The binder covers a largely helical surface of a DUF7674 domain-containing protein from Alphaproteobacteria, where aromatic and aliphatic side chains lie beside an acidic loop. It is a 66-residue minibinder that meets this surface with its first two helices and the loop between them.

Target sequence: MLARDDMFTPLLEADPTFLPRWREFLSEWSDEPDDLPLYVALGELAHHIIEMQRAGNTAALQKVFDVVERWHIEGDRYVSEAATIGLLEGIQNILVSGKSSEGVLGSDFEPYFGPETRRWWDKLYRFWDGDTSALQFDT

Starting binder sequence: SRYKKILRKLDRKIDKIFEENDKEPDEKTYAVAKLIRFIQDNEEDFKKILENFDDSTLERIFELLR

Here is the predicted structure of the unmutated complex.
């Protein structure tokens, strides 16, 4: 069972190119190193993943998404939910905003998904549709 | 800093919700995660906004995020 404190260890082993962003995150948040806001680090990872897609780094992307699949299967409740709500939603949110996602589509990441990652990715899009429908109903 | 304090509290709020829930992520969890993303993506603007809050307003915000 992967816990919160171990969440990023396998990711950094799988993709050392994330190390600069991880070190900057640790440095920025070093005033209380026992209270790291991992959802912030997951936002950094979402941007990094989109940059890797733009750069055509398919080998690194496969290794990263193998870790994300492991987060869904082997993670505790926090890690498995953070994989979806922190990372996958983060990627979808960046792609919708258009700011740093030019030329990247959500479908570009689907070849790298394991079964649990694909299941949660699709559930997030259904949730987006439900939120839109719920907001329209309430107006 | 005020920016860091808010982001830590939001992250702890999600962590607390996860510990208390046996369900799929609910709309509250999702909203907090989206708020973290929005604040992170607009860091400079939020830092300026937060610097203008008085201590009592910040304390009320932190209590809501408890």
């Amino acid at each position: 069972m992967l816990a919160r404190d171990d969440m990023f260890t396998p990711l950094l082993e799988a993709d050392p190119t994330f190390l600069p962003r991880w070190r900057e995150f640790l440095s920025e948040w070093s005033d209380e190193p026992d209270d790291l806001p991992l959802y912030v680090a997951l936002g950094e990872l979402a941007h990094h993943i989109i940059e890797m897609q733009r750069a055509g780094n398919t080998a690194a992307l496969q290794k990263v998404f193998d870790v994300v699949e492991r987060w869904h299967i082997e993670g505790d409740r926090y890690v498995s939910e953070a994989a979806t709500i922190g990372l996958l939603e983060g990627i979808q949110n960046i792609l919708v905003s258009g700011k740093s996602s030019e030329g990247v589509l959500g479908s570009d990441f689907e070849p790298y998904f394991g079964p649990e990652t694909r299941r949660w990715w699709d559930k997030l899009y259904r949730f987006w549709d439900g939120d839109t429908s719920a907001l329209q109903f309430d107006t | 800093s005020r920016y860091k304090k808010i982001l830590r509290k939001l992250d702890r709020k999600i962590d607390k919700i996860f510990e208390e829930n046996d369900k799929e992520p609910d709309e509250k969890t999702y909203a907090v995660a989206k708020l973290i993303r929005f604040i992170q993506d607009n860091e400079e603007d939020f830092k300026k906004i937060l610097e203008n809050f008085d201590d009592s307003t910040l304390e009320r915000i932190f209590e809501l995020l408890r």

The structures and binding effects described here are inferred by computation, not observed in experiments. Each variant is compared with the template, the best design up to that point.

## L7K

Compared with the template, L7K is predicted to bind more weakly. The binder's Leu7, in the first helix, rests against target Trp29 and Val40. With lysine there, no reliable bound arrangement emerges, perhaps because a charge suits this nonpolar patch poorly. Leucine stays.

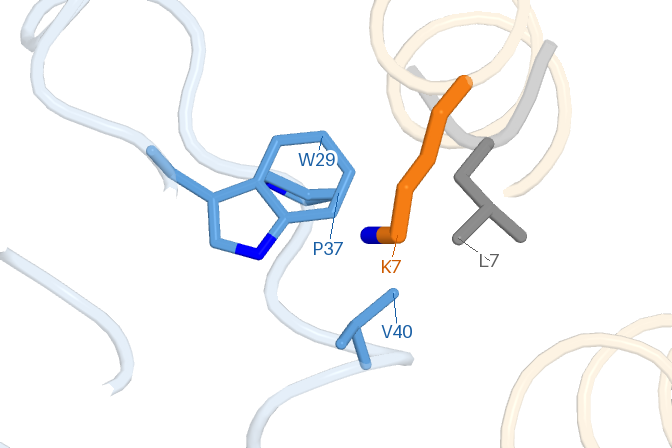
L7K laid onto the earlier design's pose near target Trp29, Pro37 and Val40, with the old side chain gray, the new one orange and target residues blue. Throughout, dashed lines are the polar contacts of just the one model drawn; some don't hold up in repeat predictions, and the text doesn't count them.

## K34F

With K34F applied, predicted binding is greatly enhanced. In the binder's second helix, Lys34 lies against target Glu89 and Trp128, whereas phenylalanine meets Asn93 and Trp128. An aromatic ring probably covers the tryptophan better than a flexible, charged chain does. This variant becomes the template.

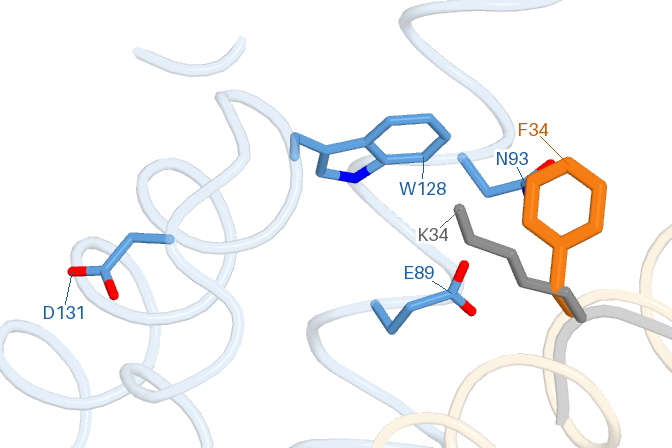
K34F with target Glu89, Asn93, Trp128 and Asp131.

## F34A

The binder receives F34A, and the computed outcome is a decline in binding. Alanine gives up the contacts with target Asn93 and Trp128 and only grazes Glu89. This suggests that the ring itself contributes, beyond the removal of lysine's charge. Phenylalanine stays.

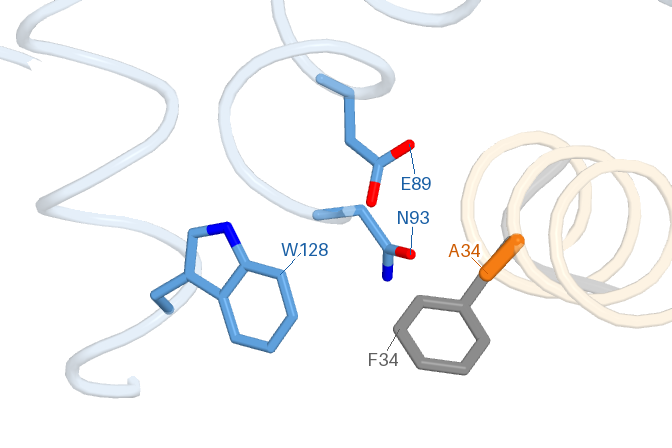
F34A with target Glu89, Asn93 and Trp128.

## L7F

Against the template, L7F is modelled as a much weaker binder. Phenylalanine keeps leucine's contact with target Trp29 but loses Val40, and salt bridges from the binder's Arg12 and Asp15 disappear. The site seems to need a particular shape as well as nonpolar character, and the edit is dropped.

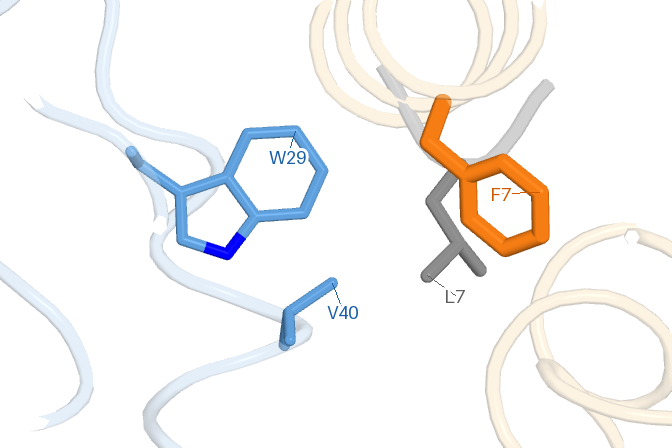
L7F with target Trp29 and Val40.

## T29M

With T29M, binding is expected to be maintained. The binder's Thr29, in the second helix, only brushes target Glu81 and Ile85, and the longer methionine settles against both. The binder's Pro25 loses Ile85, however, so the gain may be offset nearby. The template is unchanged.

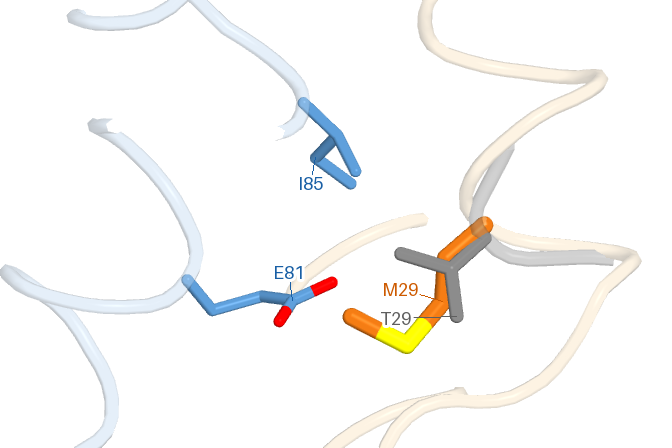
T29M with target Glu81 and Ile85.

## K23Y

The edit K23Y brings no appreciable change in predicted binding. At this binder loop position, lysine and tyrosine both lie against target Arg77 and hydrogen-bond to it through their own backbone. Such a bond needs no particular side chain, which may explain the tolerance. Lysine is retained.

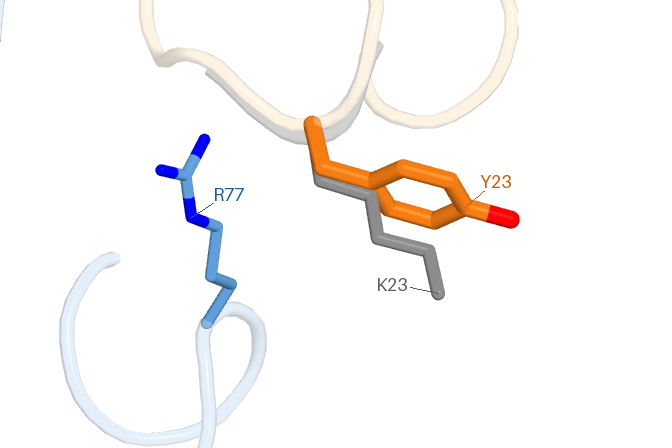
K23Y with target Arg77.

## L7R and D26G

Relative to the template, L7R with D26G gives far weaker computed binding. Arginine still reaches target Trp29 and Val40 but brings a charge to them, while glycine loses the binder loop's slight contact with target Leu135. The binder also shifts on the target. Charge at position 7 or a looser loop could be responsible, and neither edit is kept.

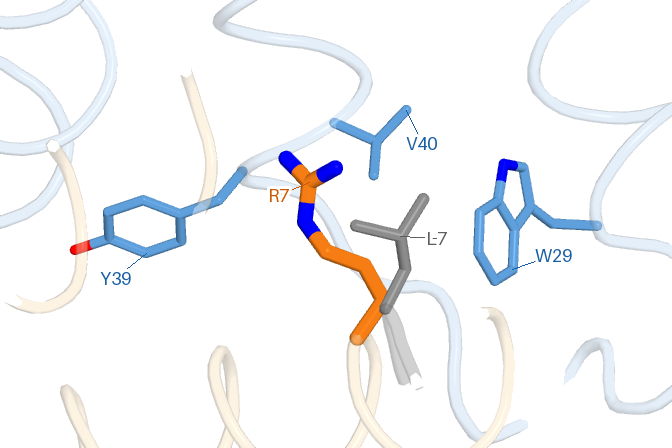
L7R with target Trp29, Tyr39 and Val40.

## D26V and F34Q

With D26V and F34Q together, predicted binding is reduced. Valine turns a glancing contact with target Leu135 into packing against Leu135 and Phe137. Glutamine hydrogen-bonds to target Glu89 and Asn93 but leaves Trp128. Losing the ring is a plausible cause, given F34A, although valine's effect is not isolated. Both edits are discarded.

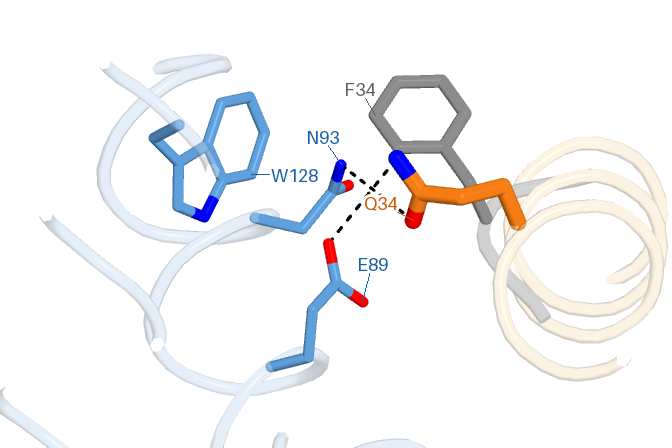
F34Q with target Glu89, Asn93 and Trp128.

## I14A

The change I14A leads to a steep decline in modelled binding. The binder's Ile14, in the first helix, lies against target Tyr39. Alanine still touches that ring but offers far less nonpolar surface, and the binder's nearby Phe18 loses target Tyr78. Bulk here probably helps seat the helix, and isoleucine stays.

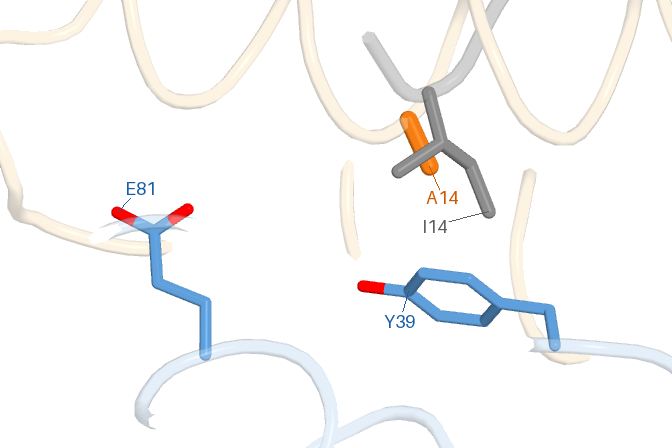
I14A with target Tyr39 and Glu81.

## R37S

Compared with the template, R37S is predicted to bind more strongly. The binder's Arg37 extends from the second helix to target Gly43, Gly90 and Asn93 and hydrogen-bonds to the backbone of Gly86. Serine touches only Asn93, while the binder's Ala33 gains target Ile85. A small residue may fit this glycine-lined surface more easily, or avoid the cost of burying a charge. The variant becomes the template.

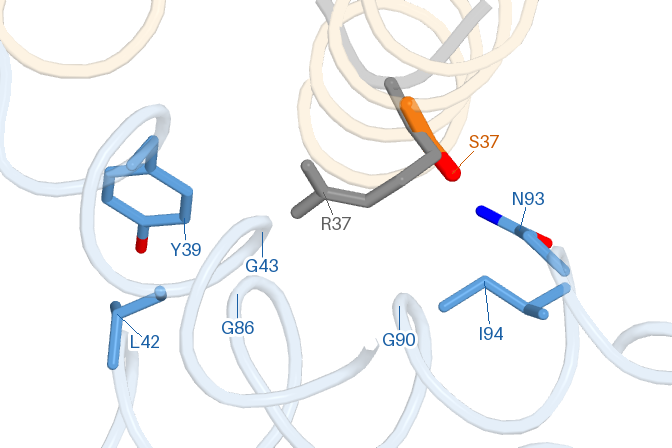
R37S with target Gly43, Gly86, Gly90, Asn93 and neighboring residues.

## D22K and I36L

With D22K and I36L applied, binding is expected to be reduced. At binder loop position 22, lysine, like aspartate, hardly meets target Arg77. In the second helix, leucine keeps isoleucine's contact with target Tyr39 and adds Val40. These contacts do not explain the loss, and the template stands.

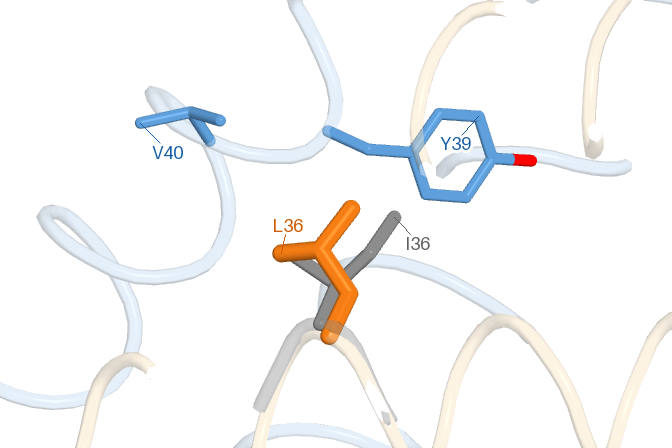
I36L with target Tyr39 and Val40.

## R8H and P25H

Introducing R8H and P25H produces a decline in computed binding. The binder's Arg8 forms salt bridges with Asp31 and Glu32 in the target's acidic loop; histidine gives these up, though it hydrogen-bonds to Asp35. At binder position 25, histidine keeps target Glu81 but trades Ile85 for Thr84, Trp120 and Leu135. Lost charge pairing or the loss of proline's rigidity could matter, and neither edit is retained.

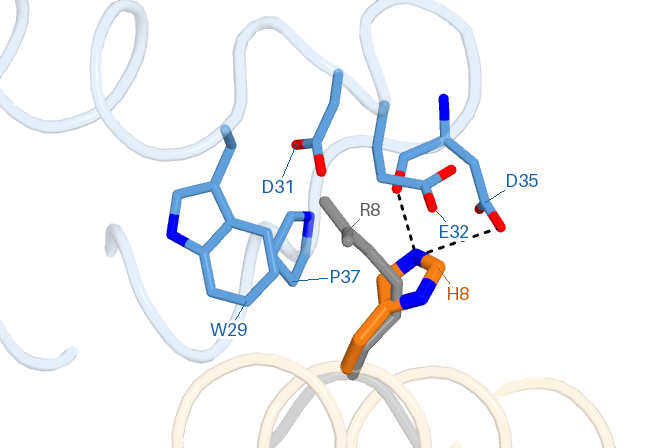
R8H with target Trp29, Asp31, Glu32, Asp35 and Pro37.

## L7M and R12A

Against the template, L7M with R12A is predicted to be much weaker. Methionine preserves leucine's contacts with target Trp29 and Val40, whereas alanine abolishes the salt bridges from the binder's Arg12 to target Glu32 and Asp35. Their loss is the more visible cause, but methionine may also fit less well. Both edits are dropped.

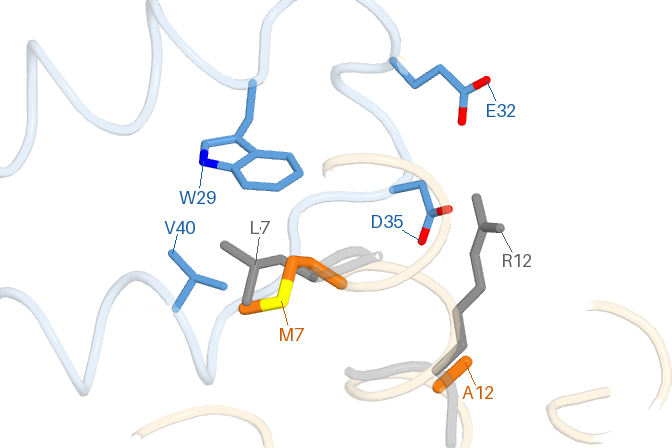
L7M and R12A with target Trp29, Glu32, Asp35 and Val40.

## K4E and E27K

With K4E and E27K, modelled binding is sharply reduced. The binder's Lys4 pairs with target Asp31 and hydrogen-bonds to the backbone of Glu28. Glutamate loses both interactions and sets a negative charge beside Glu28, though it still touches Trp29. At binder position 27, lysine keeps target Phe127 and adds Thr132. Repulsion at position 4 is a likely but unisolated cause, and the template stands.

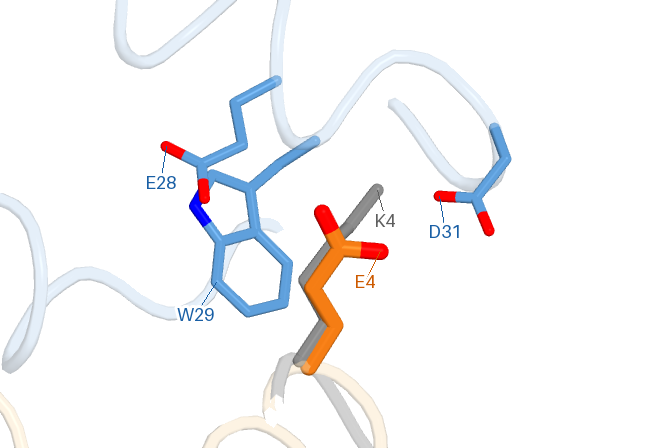
K4E with target Glu28, Trp29 and Asp31.

## D15N

The binder receives D15N, with essentially no change in predicted binding. Its Asp15, in the first helix, forms a salt bridge with target Arg4, while neutral asparagine only skims Arg4, Asp35 and Tyr78. The bridge may be worth little because acidic target Asp35 is also near. Aspartate remains.

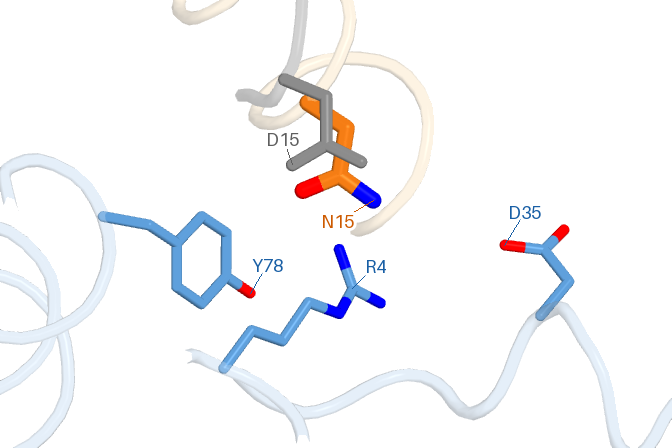
D15N with target Arg4, Asp35 and Tyr78.

## F18I

Relative to the template, F18I gives weaker computed binding. The binder's Phe18, late in the first helix, spans target Arg77, Tyr78 and Glu81, but isoleucine reaches only Glu81. A broad, flat ring appears to cover this patch better than a branched chain, and phenylalanine is kept.

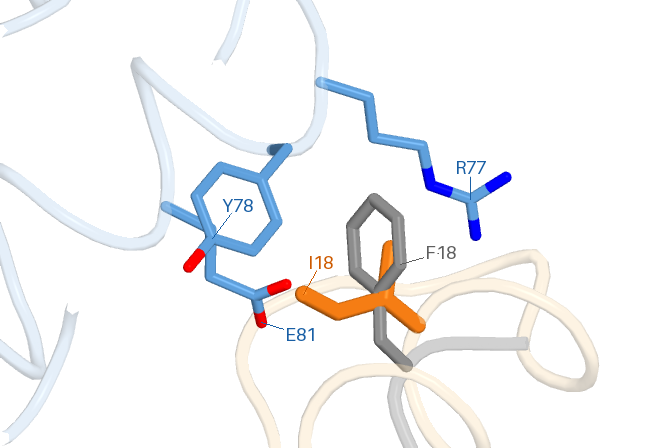
F18I with target Arg77, Tyr78 and Glu81.

## D22K and D45E

With D22K and D45E applied, binding is expected to be enhanced. Lysine at binder position 22 again makes only marginal contact with target Arg77. In the second helix, Asp45 has no stable partner, whereas the longer glutamate forms a salt bridge with target Lys99. That added reach plausibly explains the gain, although neither edit is tested alone. Both are carried forward.

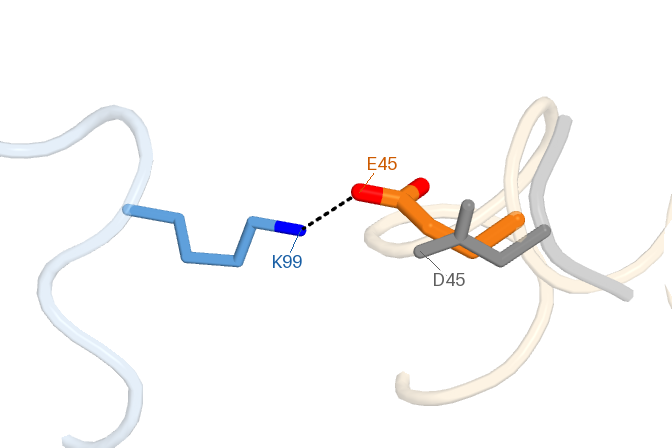
D45E with target Lys99.

## The resulting design

The best design combines K34F, R37S, D22K and D45E. It is predicted to bind far better than the starting design, and its interface is modelled with confidence.

Final binder sequence: SRYKKILRKLDRKIDKIFEENKKEPDEKTYAVAFLISFIQDNEEEFKKILENFDDSTLERIFELLR

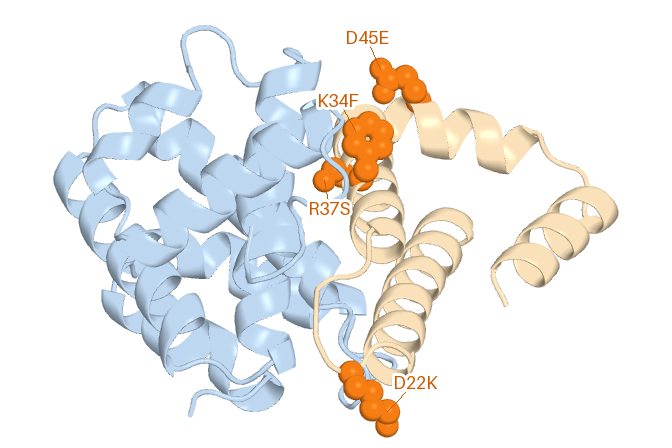
The whole final complex, with the target pale blue, the binder pale orange and side chains that differ from the start as orange spheres.

## What the predictions favor

Along the binder's first helix, the predictions favor positive residues at positions 4, 8 and 12, facing target Asp31, Glu32 and Asp35, although each was replaced only alongside another edit. The same helix needs fitted nonpolar side chains: leucine at 7 against target Trp29 and Val40, a bulky residue such as isoleucine at 14 against Tyr39, and an aromatic ring at 18 against Arg77 and Tyr78.

Along the second helix, they favor phenylalanine at 34 against target Trp128, a small residue such as serine at 37 beside Asn93, and probably glutamate at 45 to reach Lys99. Binder positions 15, 23 and 29 tolerate the substitutions tried.

The choices to avoid are charge or an aromatic ring at binder position 7, a trimmed side chain at 14, loss of the ring at 18 or 34, arginine at 37 and, most likely, an acid facing the target's acidic loop. On this surface, predicted binding appears to depend more on matching shape and charge than on simply adding contacts.